Side-chain swaps in a nanobody against limonene-1,2-epoxide hydrolase

The target is limonene-1,2-epoxide hydrolase from Rhodococcus erythropolis: TSKIEQPRWASKDSAAGAASTPDEKIVLEFMDALTSNDAAKLIEYFAEDTMYQNMPLPPAYGRDAVEQTLAGLFTVMSIDAVETFHIGSSNGLVYTERVDVLRALPTGKSYNLSILGVFQLTEGKITGWRDYFDLREFEEAVDLPLRG

The starting binder is a 123-residue nanobody (VHH): EVQLVESGGGLVQAGGSLRLSCAASGFTVSDNPMGWYRQAPGKQRVVVASIFTGGSTDYSNSVKGRFTISRDNAKNTVYLQMNSLKPEDTAVYYCAKWNKDKIVGFNDIQLYWGQGTQVTVSS

Predicted starting complex, target first:
């Protein structure tokens, strides 16, 4: 695209990206923490019985496996920014529609990756985090194959 | 066989300087992106500097302005010049070559690492 700020589908109403519930507030705080690129900091948001999955790729089950996955991610990627355009809740799940600015460390190339995130929380801790996005689009943009 | 051998670590007082070297064999450093990572006790391995095939560089915010990555293509060696060292720079430093053909998801990351060299910065 020739001019990039926010996608045309992003609401101009600032309330659409604002937390309405305690769980939504925690998710937005976690979104802000992502740019730390620090798995040990991020894992503090997770319960022991938990999971994290980038949906085109295999899941991680359990807090230790989630931390290992995040640490591995940060050896090859940097999350430089996260912008959450819409957040909402239904049936105990929190949904984000957002863009993560990801930089592939081996190539130095960045991409603004559109993500739909689904979060499950129990007693203020993440018990599930699933991100949906177009993996091929990302791989091609940053010149980094991720499916072997 | 890809091999990376780091050297130049040691004990240094805060404010001091060290130069780390990474001798590479089995591949040409100028044809590959290369990086320096560090791992402090109890923490994950994190990137501090990168040099790309075209010679451009990138640095983490914590070292920008103090560390310089460079390479000597004739010696097939990558360097990390570390100036104005602080106690928080204490870590094992690793030279890395990304194996782009062997990355399989984020759970199975394939990098070639050296054995590491300890840098200890005393106050």
């Amino acid at each position: 695209t020739s001019k990039i700020e926010q996608p045309r589908w992003a609401s101009k109403d600032s309330a659409a990206g604002a937390a309405s519930t305690p769980d939504e507030k925690i998710v937005l705080e976690f979104m802000d923490a992502l740019t730390s690129n620090d798995a040990a900091k991020l894992i503090e948001y997770f319960a022991e019985d938990t999971m994290y999955q980038n949906m085109p790729l295999p899941p991680a089950y359990g807090r230790d496996a989630v931390e290992q996955t995040l640490a591995g991610l940060f050896t090859v990627m940097s999350i430089d920014a996260v912008e959450t355009f819409h957040i909402g809740s239904s049936n105990g799940l929190v949904y984000t529609e957002r863009v993560d600015v990801l930089r592939a460390l081996p190539t130095g190339k960045s991409y603004n990756l559109s993500i739909l995130g689904v979060f499950q929380l129990t007693e203020g801790k993440i018990t599930g985090w699933r991100d949906y996005f177009d993996l091929r689009e990302f791989e091609e943009a940053v010149d980094l194959p991720l499916r072997g | 066989e890809v091999q990376l051998v780091e050297s130049g670590g040691g004990l240094v007082q805060a404010g001091g300087s060290l130069r780390l070297s990474c001798a590479a064999s089995g591949f040409t450093v100028s044809d590959n992106p290369m990086g320096w990572y560090r791992q402090a006790p109890g923490k994950q391995r994190v990137v501090v500097a990168s040099i790309f095939t075209g010679g451009s560089t990138d640095y983490s915010n914590s070292v920008k302005g103090r560390f310089t990555i460079s390479r000597d293509n004739a010696k097939n060696t990558v360097y990390l010049q570390m100036n104005s060292l602080k106690p928080e720079d204490t870590a094992v430093y690793y030279c890395a070559k990304w194996n782009k053909d062997k990355i399989v998801g984020f759970n199975d990351i394939q990098l070639y690492w050296g054995q590491g060299t300890q840098v200890t910065v005393s106050s």

Residues are numbered sequentially along each chain, with no antibody scheme. The site on the target has three main parts: a helical stretch from Glu67 to Val76, a loop around Leu105 and Pro106, and the tail from Asp143 to Gly148.

At the start, the binder's CDR3 sets Phe106 among target Leu57, Leu73, Met77 and Leu146, and lays Ile109 against the helix. Binder Pro33, Val47, Phe52 and Trp98 gather around the target's Leu105 loop. All structures and outcomes here are computed, and none has been confirmed by experiment. Each design makes one swap in the parent sequence, meaning the best binder so far.

1. The model suggests that I103V, in CDR3, leaves affinity for the target where it was. Ile103 only grazes the target's tail, whereas valine rests on Pro145 and Leu146 and forms a backbone hydrogen bond with Gly148. These closer contacts bring no clear advantage, and the parent sequence keeps isoleucine.

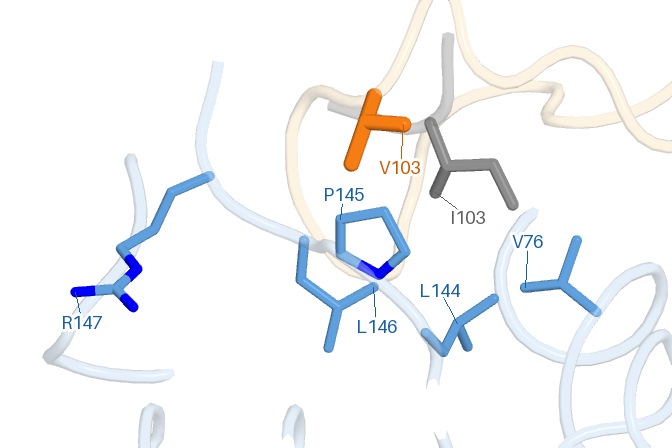
I103V is shown with the old side chain in gray, the new one in orange, and target residues including Leu144, Pro145 and Leu146 in blue. Dashes in these pictures mark polar contacts in a single prediction; the discussion ignores those that don't recur across predictions.

2. The sequence containing W98Y, also in CDR3, is predicted to bind the target more tightly. Both rings lie against target Leu105 and Pro106, while binder Ile103 now reaches target Leu146. The smaller aromatic may cover the same nonpolar patch while letting CDR3 settle against the tail. W98Y enters the parent sequence.

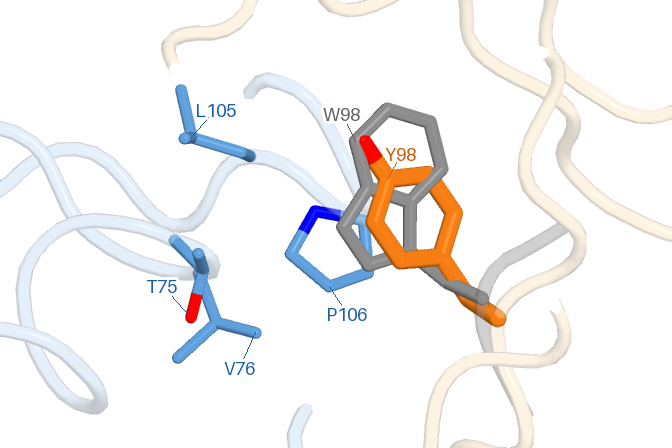
W98Y is shown with target Thr75, Val76, Leu105 and Pro106.

3. If the binder acquires F106M in CDR3, the complex is expected to be as stable as before. Methionine keeps the ring's contacts with target Leu57, Leu73, Phe138 and Leu146, but gives up Asn54 and Met77. A long, flexible hydrophobic chain seems an adequate substitute here. Phe106 stays.

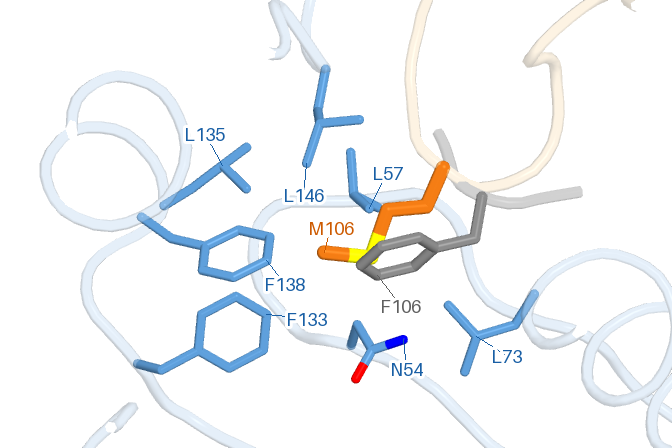
F106M is shown among target Leu57, Leu73, Phe138 and Leu146.

4. My read on the prediction for F106N is that it probably makes no real difference. Asparagine leaves most of the ring's hydrophobic partners, touching target Leu57, Pro58 and Thr69 and hydrogen bonding with the last two. The whole binder shifts, and its Tyr98 gains a hydrogen bond to the backbone of target Pro145. New polar bonds may offset the lost packing, and the swap is not carried forward.

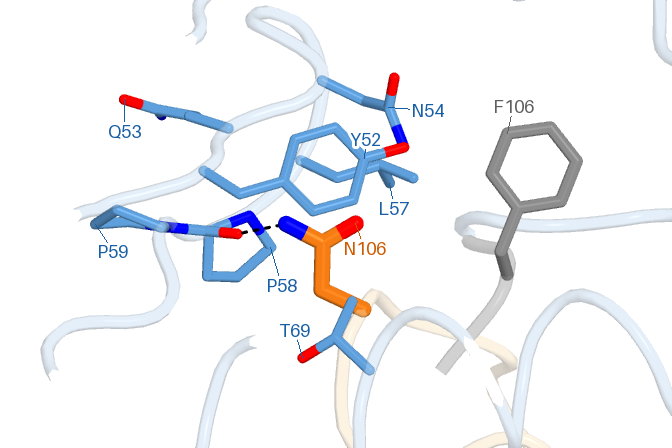
F106N is shown near target Leu57, Pro58 and Thr69, with the old binder laid onto the new pose.

5. The model suggests that I103P leaves affinity about the same. Isoleucine lies along target Leu144, Pro145 and Leu146, whereas proline meets Arg147 and Gly148. The backbone hydrogen bond from binder Gly105 to target Leu146 gives way to one from binder Val104 to target Pro145. The tail apparently accepts more than one pairing with CDR3. Ile103 remains.

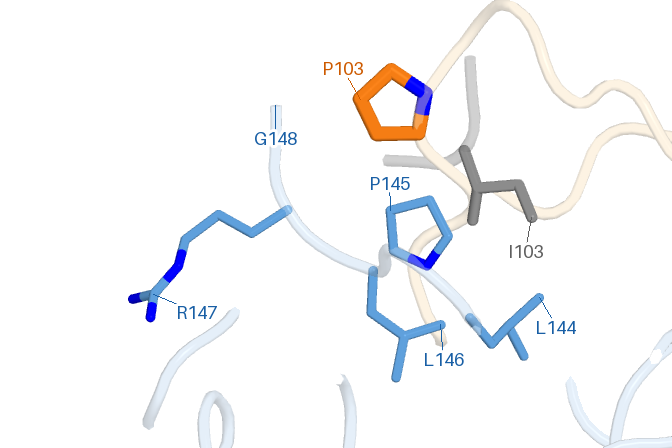
I103P is shown beside target residues Leu144 to Gly148.

6. The sequence containing I109W, in CDR3, is predicted to bind more loosely. Isoleucine rests on target Val76, but tryptophan finds no lasting partner, and binder Asn107 loses its packing against target Thr69. The indole is probably too bulky to sit against this helix. New framework contacts do not make up the difference, and the swap is dropped.

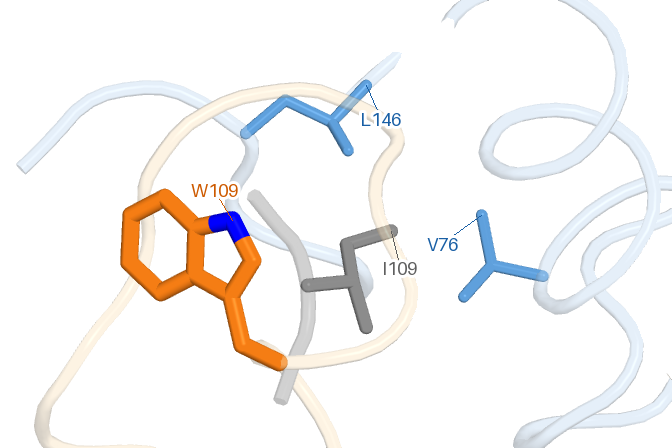
I109W is shown with target Val76 and Leu146.

7. With I109V, the modelled complex is as stable as before. Valine loses the contact with target Val76, but binder Asn107, Asp108 and Leu111 pick up target Gly72, Thr75 and Val76, respectively. These neighbours may compensate for the shorter side chain. The parent sequence is unchanged.

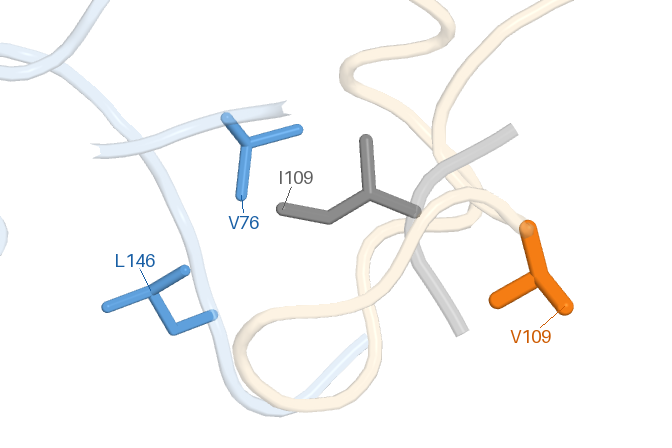
I109V is shown with target Val76 and Leu146.

8. For V104E, in CDR3, I read the prediction as probably no real change in affinity. Valine only brushes the end of the target's tail, and glutamate does much the same near Leu146 and Gly148. With little packing to lose and no salt bridge gained, the acid seems to matter little. Val104 stays.

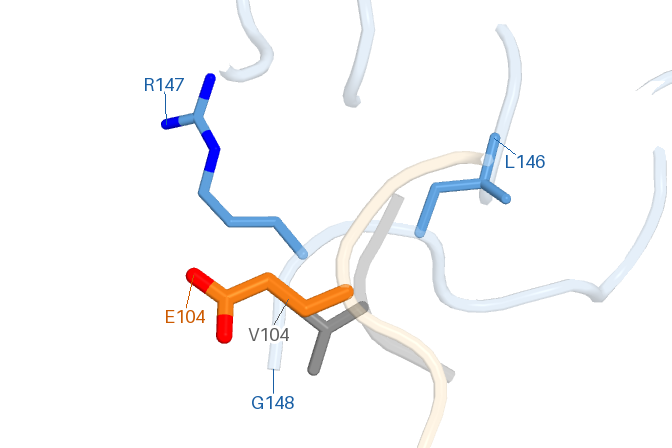
V104E is shown beside target Leu146, Arg147 and Gly148.

9. The model suggests that V104R leaves affinity higher than before. Arginine lies against target Gly148, which valine and glutamate only skim. Binder Ile109 also gains target Gly72, although binder Ile103 loses Leu146. Longer reach may explain the gain. Positive charge could also suit the carboxylate ending the target chain, but no such salt bridge is seen. V104R joins W98Y in the parent sequence.

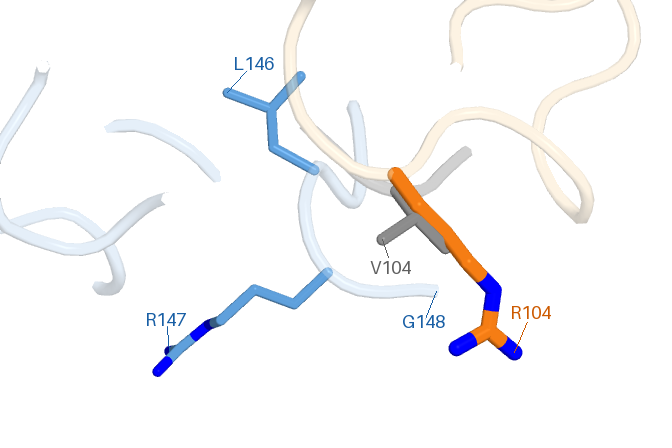
V104R is shown beside target Leu146, Arg147 and Gly148.

10. The sequence containing F52L, in CDR2, is computed to bind more tightly. Leucine keeps the ring's contacts with target Pro106 and Thr107 and lets go of Gly108. Farther off, binder Gln44 trades hydrogen bonds to the backbone of target Asn37 and Ala39 for one to Glu67, and binder Phe106 gains target Thr69. A smaller hydrophobe on the loop may let the binder sit better against the helix. F52L is carried forward.

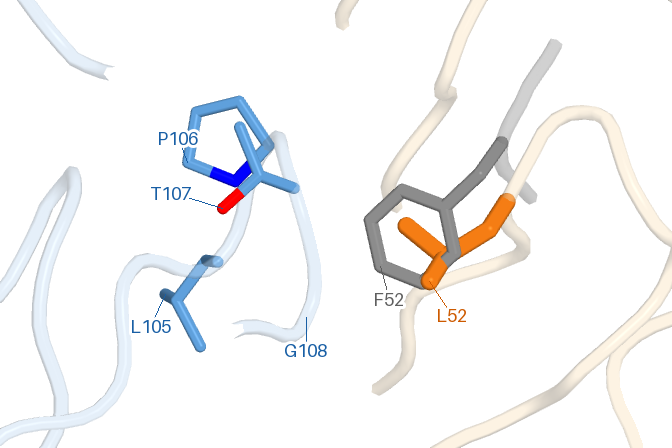
F52L is shown against target Leu105, Pro106, Thr107 and Gly108.

11. If the binder acquires L52Q, the complex is expected to be less stable. Glutamine forms a hydrogen bond to the backbone of target Leu105 but gives up leucine's packing on Pro106 and Thr107. An amide must shed water to enter an interface, and its bond probably does not repay both that cost and the lost packing. Leu52 stays.

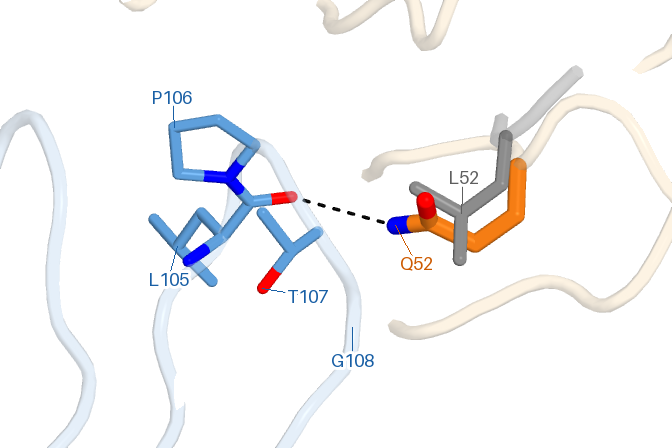
L52Q is shown against target Leu105, Pro106, Thr107 and Gly108.

12. My read on I109F is a probable loss in predicted affinity. Isoleucine touches target Gly72 and Val76, while phenylalanine keeps only Val76. Binder Phe106 also loses target Thr69, Gly72 and Val76. As with tryptophan, a large ring here seems to disturb how the rest of CDR3 meets the helix. The swap is set aside.

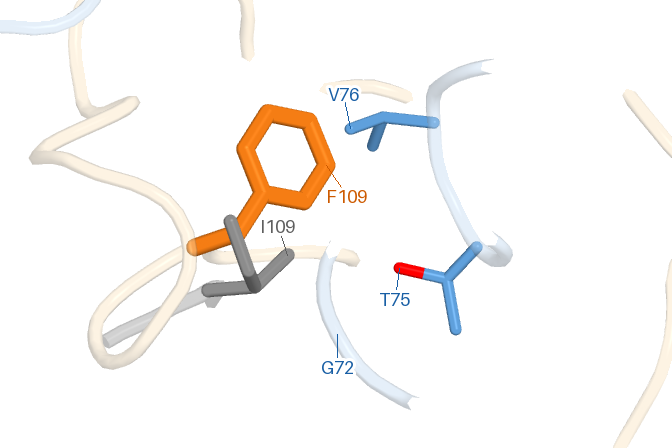
I109F is shown with target Gly72, Thr75 and Val76.

13. The model suggests that I109V, made in the current parent sequence, raises affinity. Valine keeps isoleucine's contacts with target Gly72 and Val76 and adds Thr75, while binder Ile103 regains target Leu146. The same swap is neutral in design 7, which lacks F52L/V104R. Those swaps may position CDR3 so that a compact branched residue fits the helix, though their roles cannot be separated. I109V is kept.

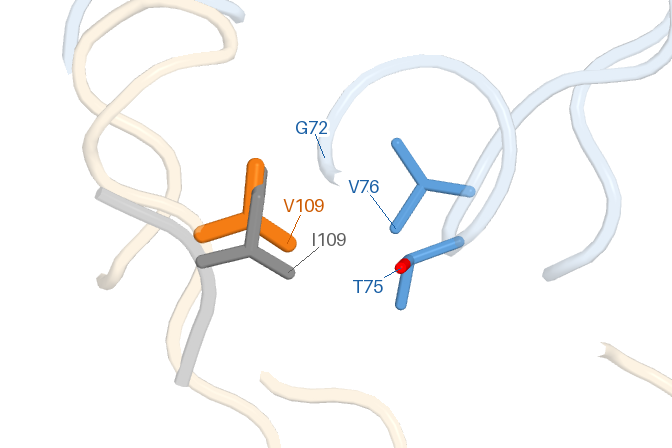
I109V is shown with target Gly72, Thr75 and Val76.

14. With I103V added to this parent sequence, the binder is predicted to hold the target more loosely. Ile103 now lies against target Val76, Leu144 and Leu146, and valine loses all of that packing, keeping only the backbone hydrogen bond with Gly148. In design 1 isoleucine has little contact to lose, so its extra carbon seems to count only in some surroundings. Ile103 is retained.

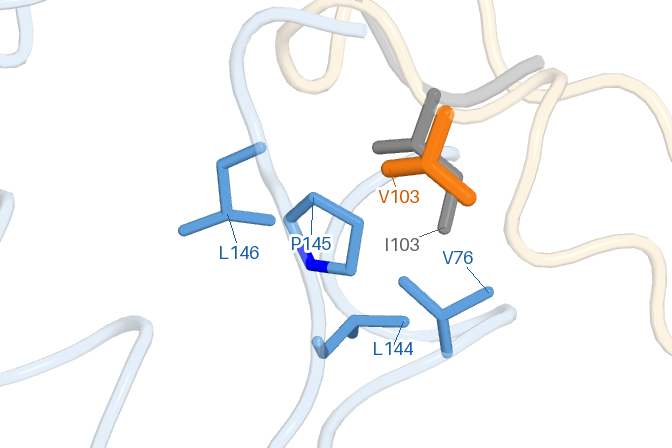
I103V is shown with target Val76, Leu144, Pro145 and Leu146.

15. If the binder acquires F106L, the modelled complex is less stable. Leucine still touches target Leu57, Leu73 and Met77 and gains a backbone hydrogen bond with Leu146, but loses the ring's packing on Thr69, Gly72, Val76 and Leu146. Binder Ile103 also loses target Leu144 and Leu146. Methionine and asparagine are tolerated in an earlier parent sequence, so the loss may reflect this particular arrangement more than a strict need for a ring. Phe106 stays.

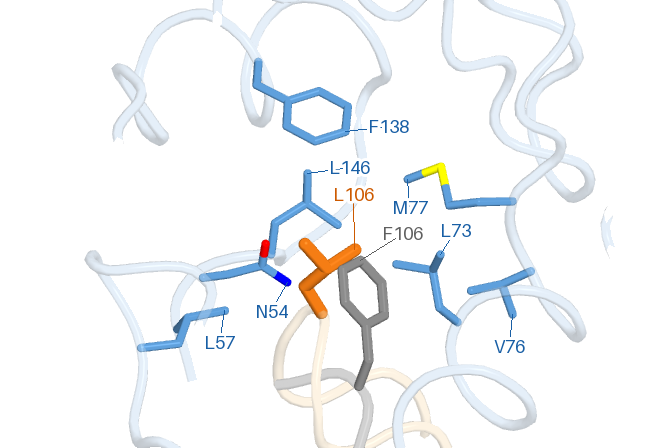
F106L is shown among target Leu57, Leu73, Val76, Met77 and Leu146.

The best design of the series carries F52L/W98Y/V104R/I109V and is predicted to bind far better than the start: EVQLVESGGGLVQAGGSLRLSCAASGFTVSDNPMGWYRQAPGKQRVVVASILTGGSTDYSNSVKGRFTISRDNAKNTVYLQMNSLKPEDTAVYYCAKYNKDKIRGFNDVQLYWGQGTQVTVSS

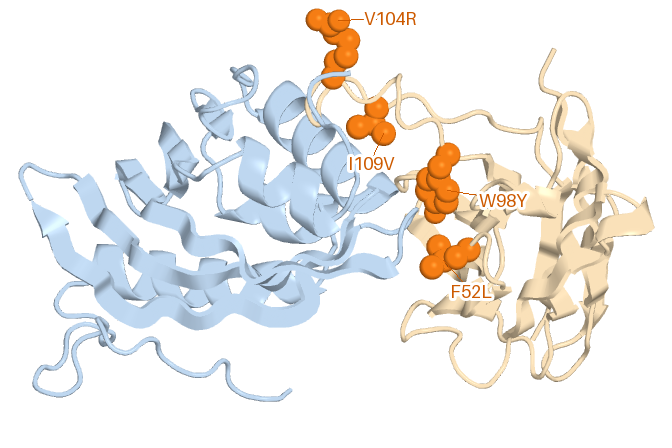
The final complex is shown with the target in pale blue, the binder in pale orange, and the side chains changed by F52L/W98Y/V104R/I109V as orange spheres.

On the target's Leu105 loop, the predictions favor nonpolar packing without excess bulk: leucine at binder position 52 and tyrosine at 98, alongside Pro33 and Val47. On the helix they favor a small branched residue at 109, with Phe106 spanning the neighbouring hydrophobic cluster. Along the tail they favor Ile103 for packing and Arg104 for reach, with backbone hydrogen bonds from binder Ile103 and Gly105.

Polar contacts complete the modelled interface, although no swap tests them. Binder Asp58 and Lys100 form salt bridges with target Arg103 and Asp143, and binder Tyr37 and Gln44 hydrogen bond to the target's Thr75 backbone and Glu67.

The predictions argue against large aromatics at binder position 109, glutamine at 52 and, once the other swaps are in place, valine at 103 or leucine at 106. Some of these preferences depend on the surrounding sequence, so a neutral swap is worth trying again after the binder changes.